# Tuning an antibody against a Bordetella HPt domain

The target is an HPt domain-containing protein from Bordetella, and this sequence may cover just one domain of it.

Target: MLLDLQTLAELYPDRAGRCQFLRRAVEILRDDRRDLRRALAGRACARAGDLAHRIQGSVAFLTGQPEQAASLLQPLARAIKQGLPPGSQQVQDIAQAHLLALESTIEKTIGELEP

The binding site is mostly helical, mixing hydrophobic side chains with charged ones. The binder is an antibody Fv.

Starting design: VH: QVQLVQSGAEVKKPGSSVKVSCKASGGTISKFAVGWVRQAPGQGLEWVGSVSAFFDTTNYARKFQGRVTITADKSSNIAYMELTSLRFEDTAVYYCAREIILFTRTPRGYVWILDAVWGQGTTVTVSS VL: QSALTQPPSASGSPGQSVTISCTGTYNDIGGYDLVSWYQQHAGKVPKLMIFEVSNRPSGVPDRFSGSKSGNTASLTVSGLQAEDEADYYCSSVDVSKGVTVFGGGTKLTVL

Structure prediction before any mutation:
Amino acid sequence: MLLDLQTLAELYPDRAGRCQFLRRAVEILRDDRRDLRRALAGRACARAGDLAHRIQGSVAFLTGQPEQAASLLQPLARAIKQGLPPGSQQVQDIAQAHLLALESTIEKTIGELEP
Amino acid sequence: QVQLVQSGAEVKKPGSSVKVSCKASGGTISKFAVGWVRQAPGQGLEWVGSVSAFFDTTNYARKFQGRVTITADKSSNIAYMELTSLRFEDTAVYYCAREIILFTRTPRGYVWILDAVWGQGTTVTVSS
Amino acid sequence: QSALTQPPSASGSPGQSVTISCTGTYNDIGGYDLVSWYQQHAGKVPKLMIFEVSNRPSGVPDRFSGSKSGNTASLTVSGLQAEDEADYYCSSVDVSKGVTVFGGGTKLTVL
């Protein structure tokens, strides 16, 4: 998934502001992804659902692609609502892999903005 | 450069409604939130509420809940604030202003925060 | 009544320093770094001077500085100049309600 760099430049015209925004964003996304992983492992479905909803909003804004964010997280939200049936591990793994890739993209972008 | 240009001054009678517009240029209204801040004569700044066209959400100060409606039209790039059941104390300059997303450690993971981009203000006078 | 408490006035002579306080709660000041400061000259639109407690936007002189301790944020204007005479407002977000709040304002007089 790609960052919405045009929106970021409109909101944060200077490089320091963009860098600070992305550092905060990646910290929050990473914490939420890790918390989601723990909630899923512990089968805490109410909390996992809340985290999946939060992450969908963050991904939607960071990428500027709300429908792609929904396509990524909605299969997981459905599995959570169904009580994590057998076979739901693949949906969980797909979500984790895409979120990890987004975190890496954010970190790369931060590296390009720093002096 | 994002600019916000507001509709002109309004004179209204008590009990009526007013709808103020705020047109964005140099930026896309669905990429930020539009907040509304008012200032009565000789008084301080008071936040009224905001709208995010990106998340399709609104947020209102408790004082205005039930009397204010804030909307955004993505196709025209215009936000609106409508205030109903007007009273003499609603006489004020009404500003629209950009709110930008800030990721932070809150339960939601972000907040909308007012930044430097403000409209020129719209004077609303409520008189009989 | 303002959600954030500021002194109604402050004053100083040219070249001196003045500090304006802004007191709130954990949910709007103490727990998060979300405080902004606005300068407003009479009849003008408010101008952002400080954001995120201590950051200056481009074009704001470095004699304007911000800080916080506990539930109190502070704006310090050093090297006071005549053009600094204005109203100053603090602003933040009450994260429990997701709403923006303002202080009541401080009229700064340059003597």
């Amino acid at each position: 998934m790609l960052l919405d760099l045009q929106t970021l430049a409109e909101l944060y015209p200077d490089r320091a502001g963009r860098c600070q925004f992305l550092r905060r964003a990646v910290e929050i996304l990473r914490d939420d992804r890790r918390d989601l992983r723990r909630a899923l492992a512990g089968r805490a479905c109410a909390r996992a659902g809340d985290l999946a909803h939060r992450i969908q909003g963050s991904v939607a804004f960071l990428t500027g692609q709300p429908e792609q964010a929904a396509s990524l997280l909605q299969p997981l939200a459905r599995a959570i609502k169904q009580g994590l049936p057998p076979g739901s591990q693949q949906v969980q793994d797909i979500a984790q892999a895409h979120l990890l890739a987004l975190e890496s993209t954010i970190e790369k972008t931060i590296g390009e903005l720093e002096p | 450069q994002v600019q916000l240009v507001q509709s002109g001054a309004e004179v209204k009678k008590p009990g009526s409604s007013v709808k103020v517009s705020c047109k964005a240029s140099g930026g896309t209204i669905s990429k930020f939130a539009v907040g509304w801040v008012r200032q009565a004569p000789g008084q301080g700044l008071e936040w009224v509420g905001s709208v995010s066209a990106f998340f399709d959400t609104t947020n209102y100060a408790r004082k205005f809940q039930g009397r204010v409606t804030i909307t955004a039209d993505k196709s025209s790039n215009i936000a609106y604030m409508e205030l109903t059941s007007l009273r003499f104390e609603d006489t004020a300059v009404y500003y629209c202003a950009r709110e930008i997303i800030l990721f932070t450690r809150t339960p939601r993971g972000y907040v909308w925060i007012l930044d430097a981009v403000w409209g020129q203000g719209t004077t609303v006078t409520v008189s009989s | 009544q303002s959600a954030l408490t500021q002194p109604p006035s402050a004053s100083g002579s040219p070249g001196q320093s003045v500090t304006i306080s802004c007191t709130g709660t954990y949910n709007d000041i103490g727990g998060y770094d979300l405080v902004s400061w606005y300068q407003q000259h009479a009849g003008k639109v408010p101008k952002l001077m400080i954001f995120e407690v201590s950051n200056r936007p481009s074009g704001v002189p470095d004699r304007f500085s911000g800080s916080k301790s506990g539930n109190t944020a502070s704006l310090t204007v050093s090297g006071l100049q005549a053009e600094d005479e204005a109203d100053y407002y603090c602003s933040s977000v009450d994260v429990s309600k997701g709403v923006t709040v303002f202080g009541g304002g401080t009229k700064l007089t340059v003597l």

None of these antibodies has been made or tested, so every structure and outcome is computed rather than measured. H: and L: mark the antibody's heavy and light chains, and residues without a prefix belong to the target. Numbering is sequential along each chain.

At the start, CDR-H3 reaches from L11 and Y12 across F21 and L62 to D31 and R54. CDR-H2 meets A60 and F61, CDR-H1 lies by D4, T7 and L11, and L:E52 pairs with R24. Each trial mutates the working design, the best so far, and is compared with it.

## Trial 1: H:I100V

Does H:I100V raise, lower or preserve binding?

Prediction: It roughly preserves it. In CDR-H3, H:I100 rests against L11 and Y12. Valine, one carbon shorter, only grazes them, apparently at little cost. The working design keeps isoleucine.

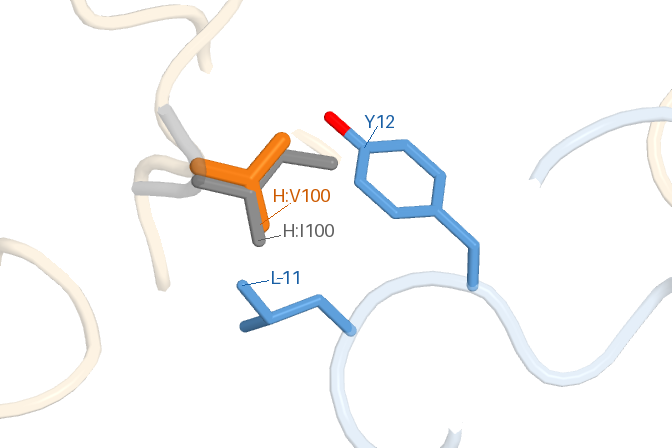
H:I100V beside L11 and Y12, with the old side chain gray, the new one orange and target residues blue. These views use one predicted model apiece and draw its polar contacts as dashes; a bond that most other predictions lack is treated as absent in the text.

## Trial 2: H:F55S + H:I100V

What happens to binding in this variant?

Prediction: It likely goes down. Valine again skims L11 and Y12, while the small, polar serine in CDR-H2 gives up the aromatic contact between H:F55 and F61. Since valine alone is tolerated, the missing ring is the probable cause. Neither mutation is kept.

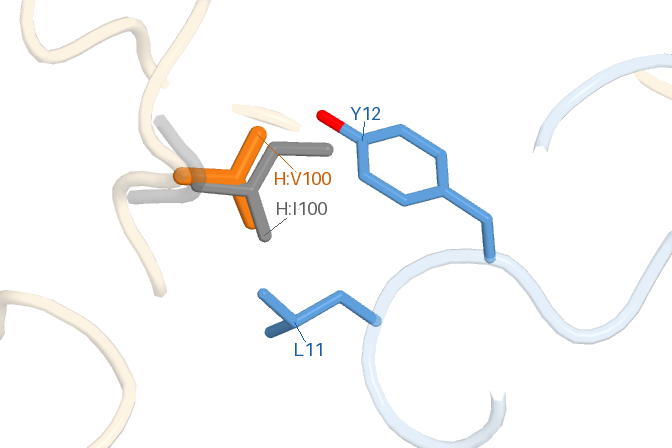
H:I100V with target residues L11 and Y12.

## Trial 3: H:F103W

Would H:F103W be worth keeping for binding?

Prediction: No, binding declines. H:F103 in CDR-H3 nestles among F21, A25, S58 and L62. Tryptophan retains these neighbors and adds R24, but H:F32 loses L11. The larger ring may fit only by shifting the antibody, and phenylalanine stays.

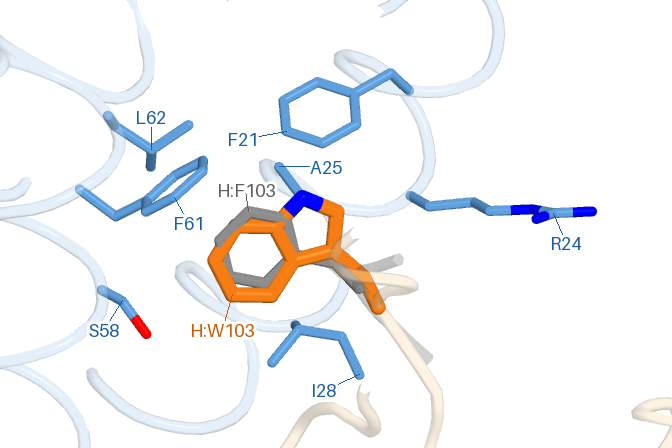
H:F103W among F21, R24, A25, S58 and L62.

## Trial 4: H:I100Y

Does H:I100Y improve recognition of the target?

Prediction: No, recognition worsens sharply. Tyrosine loses isoleucine's contact with L11 and only brushes Y12, and a new hydrogen bond from H:K31 to T7 does not compensate. This spot seems better suited to a compact aliphatic side chain, so the mutation is dropped.

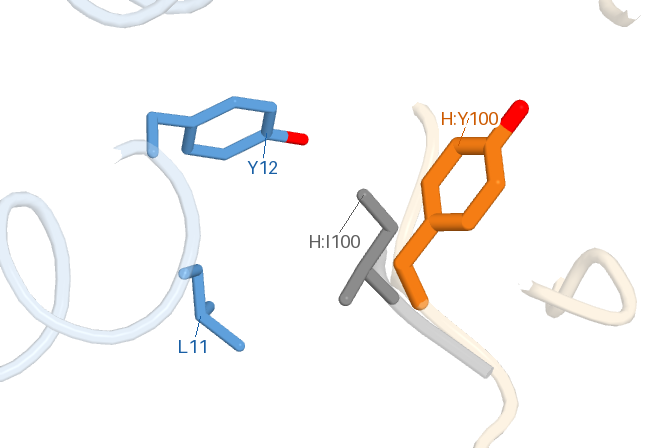
H:I100Y near L11 and Y12.

## Trial 5: H:F54N + H:I100F

Does this pair strengthen, weaken or preserve binding?

Prediction: It weakens it. In CDR-H2, H:F54 covers A60 and F61, whereas asparagine merely approaches P66. H:F100 trades Y12 for T7 while keeping L11. Salt bridges form from H:R98 to E10 and H:R105 to E27, but H:F32 and H:F55 lose their hydrophobic partners. Either mutation could be responsible, and both are discarded.

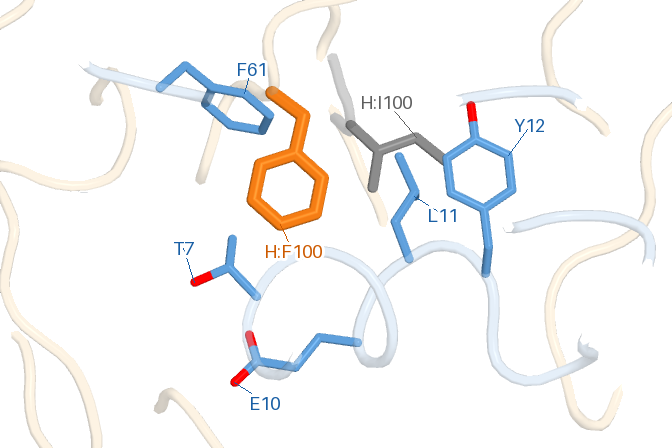
H:I100F with T7, E10, L11, Y12 and F61.

## Trial 6: H:I100Y + H:F103L

How does binding change with these two mutations?

Prediction: It likely falls a long way. H:Y100 contacts Y12 but not L11, and H:L103 keeps A25 and L62 while losing F21 and S58. H:F32 and H:F55 also come away from L11 and F61. Tyrosine is already costly alone, so leucine's share is unclear here. Neither carries forward.

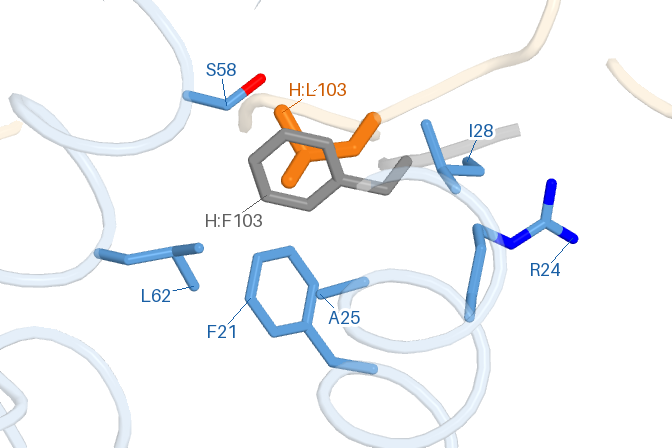
H:F103L among F21, A25, S58 and L62.

## Trial 7: H:I101M

If H:I101M were adopted, would it help binding?

Prediction: Yes, binding improves. Methionine keeps this CDR-H3 position's backbone hydrogen bond to Y12 and its contact with F61. It loses F21, however, and H:F55 loses F61, so the contacts do not explain the gain. A flexible, unbranched side chain may simply settle more easily. H:I101M joins the working design.

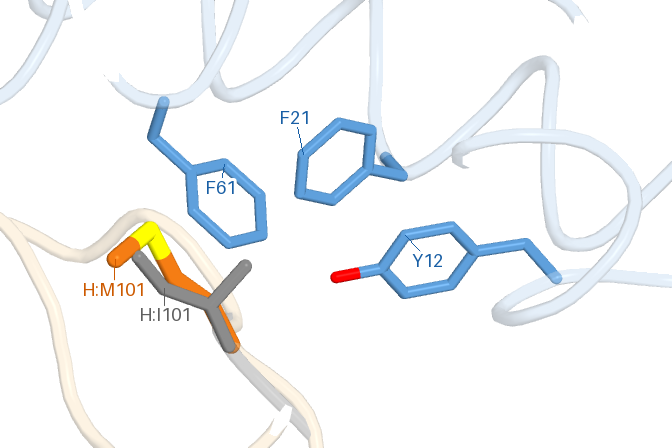
H:I101M beside Y12, F21 and F61.

## Trial 8: H:F103L

Does H:F103L on its own confer better recognition?

Prediction: No, recognition is much worse. In the updated working design, H:F103 touches F21, R24, A25, I28, S58 and L62. Leucine lets go of F21, R24 and I28. Hydrophobicity alone appears insufficient, and with tryptophan also unfavorable, phenylalanine looks like the best fit in size and shape. It stays.

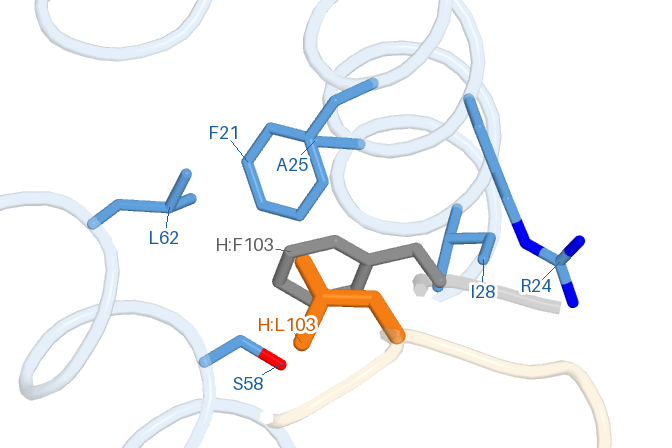
H:F103L with F21, R24, A25, I28, S58 and L62.

## Trial 9: H:F55N

Does H:F55N raise binding, lower it or leave it alone?

Prediction: It lowers it substantially. H:F55 now lies against G57, where the lack of a side chain lets a ring approach the helix backbone. Asparagine finds no lasting partner, and H:I100 loses L11. Gains elsewhere, including a hydrogen bond from L:E52 to Q20, fall short. As with serine, a small polar residue seems unable to replace the ring, which is retained.

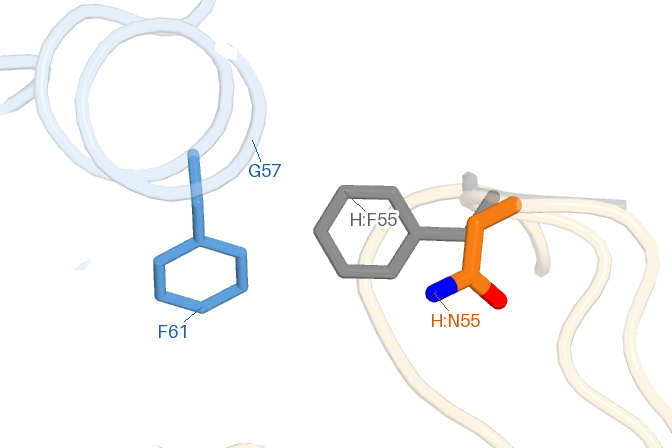
H:F55N near G57 and F61.

## Trial 10: H:P107D + H:Y110R

What happens to binding with this CDR-H3 pair?

Prediction: It likely goes up. Aspartate preserves proline's backbone hydrogen bond to R54. H:Y110 has no stable partner, but arginine lies along G57 and S58, hydrogen bonding to S58 and the backbone of R54. H:R105 also gains a salt bridge to E27. Arginine's long reach and polar tip offer a plausible explanation, though neither mutation is tested alone. Both enter the working design.

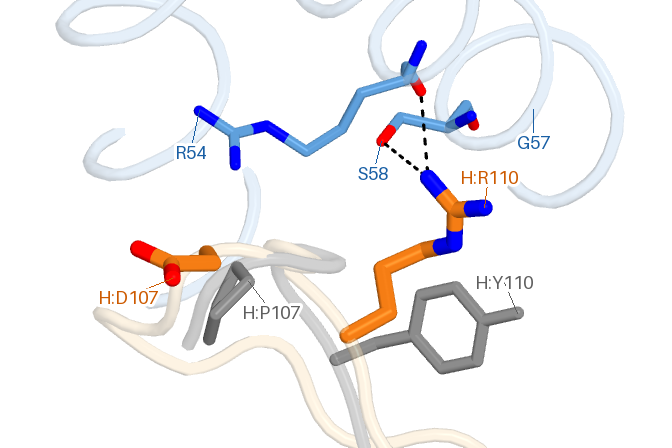
H:P107D + H:Y110R beside R54, G57 and S58.

## Trial 11: H:R108D + H:W112G

Would these mutations be worth adopting for binding?

Prediction: No, binding declines steeply. H:108 in CDR-H3 only skims R54 with either charge. Glycine removes the contact between H:W112 and F61, although H:F55 returns to F61. H:R98 also loses L11, and H:R110 no longer rests against S58. Removing a large ring may loosen the loop, but the charge reversal could matter too. Both are dropped.

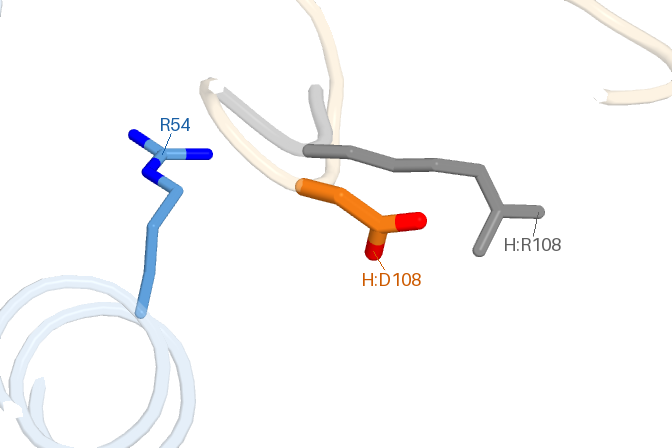
H:R108D near R54.

## Trial 12: H:F54W

Does H:F54W improve recognition?

Prediction: No, recognition worsens. Tryptophan covers A60 and F61 just as phenylalanine does. Meanwhile H:F55 leaves G57, H:T106 loses a backbone hydrogen bond to R54, and H:R110 no longer lies against S58. The extra bulk may displace its neighbors, so H:F54 stays.

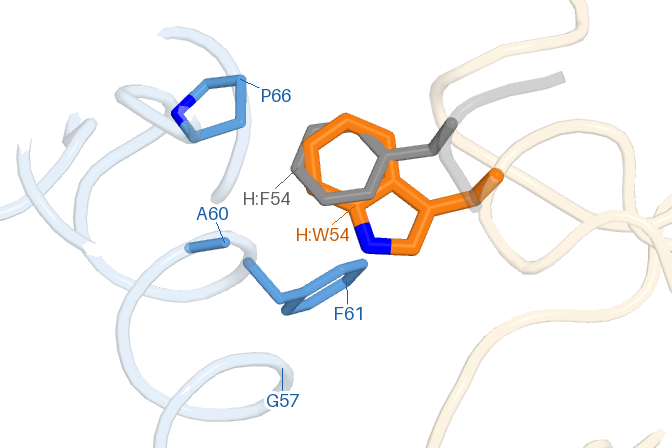
H:F54W among G57, A60, F61 and P66.

## Trial 13: H:T104V + H:G109S

Do these CDR-H3 mutations raise, lower or preserve binding?

Prediction: They raise it. Valine grazes I28 as threonine does, and serine gives up glycine's faint contacts with I28 and R54. The larger change is at H:R108, which now lies against I28 and D31 and forms a salt bridge with D32. H:T106 and H:D107 lose their backbone hydrogen bonds to R54. The pair may reshape the loop, since serine restricts the backbone more than glycine, but their separate effects are unknown. Both join the working design.

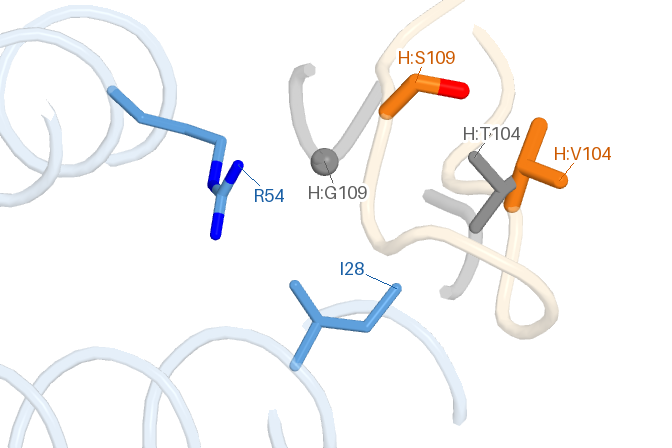
H:T104V + H:G109S near I28 and R54.

## Trial 14: H:F103A + H:R105M

What becomes of binding in this variant?

Prediction: It likely drops sharply. Alanine retains only R24 from H:F103's broad set of neighbors. H:R105 runs along R24, E27 and I28, with salt bridges to E27 and D31, while uncharged methionine just brushes I28. H:R108 loses its hold on I28, D31 and D32 as well. Lost burial and lost charge pairing may both contribute, and neither mutation is kept.

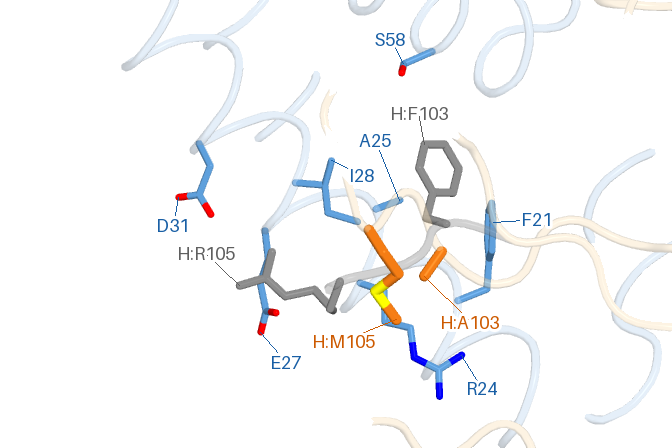
H:F103A + H:R105M with F21, R24, A25, E27, I28, D31 and S58.

## Trial 15: H:L102F + H:R110K

If this pair were adopted, would binding benefit?

Prediction: Not especially; binding barely changes. H:L102 in CDR-H3 lightly touches Y12 and F21, whereas phenylalanine rests on R24, and H:F103 gains a backbone hydrogen bond to R24. Lysine keeps arginine's hydrogen bonds to R54 and S58 but loses its close fit along G57 and S58. Gains and losses may cancel, and the working design is unchanged.

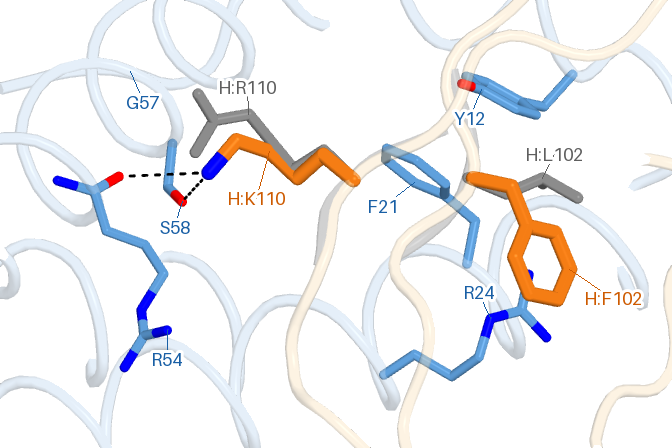
H:L102F + H:R110K with Y12, F21, R24, R54, G57 and S58.

## The final design

The best design comes from trial 13 and carries H:I101M + H:T104V + H:P107D + H:G109S + H:Y110R, all in CDR-H3. It is predicted to bind far better than the start, with a confidently modelled interface.

Final design: VH: QVQLVQSGAEVKKPGSSVKVSCKASGGTISKFAVGWVRQAPGQGLEWVGSVSAFFDTTNYARKFQGRVTITADKSSNIAYMELTSLRFEDTAVYYCAREIMLFVRTDRSRVWILDAVWGQGTTVTVSS VL: QSALTQPPSASGSPGQSVTISCTGTYNDIGGYDLVSWYQQHAGKVPKLMIFEVSNRPSGVPDRFSGSKSGNTASLTVSGLQAEDEADYYCSSVDVSKGVTVFGGGTKLTVL

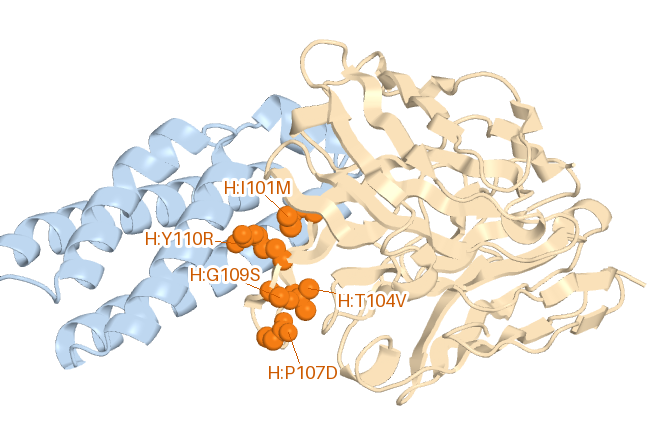
The final complex, with the target pale blue, the binder pale orange and side chains that differ from the start as orange spheres.

## What this target wants

The predictions favor a closely fitted hydrophobic center. Phenylalanine at H:103 fills the space by F21, A25, I28 and L62 better than leucine or tryptophan. Around G57, A60 and F61, the favored set is H:F54, H:F55, H:M101 and H:W112, although H:W112 is never varied alone. L11 and Y12 suit a compact isoleucine or valine at H:100.

Around that center, the models favor long, basic side chains. H:R105 pairs with E27 and D31, and H:R108 with D32 and D35, though it also sits near the like charges of R47 and R54. Arginine at H:110, or perhaps lysine, supplies hydrogen bonds to S58 and the R54 backbone. These preferences rest on combined mutations and are less certain.

The predictions argue against aromatics at H:100, small polar residues at H:55, extra bulk at H:54 and resizing H:103 in either direction.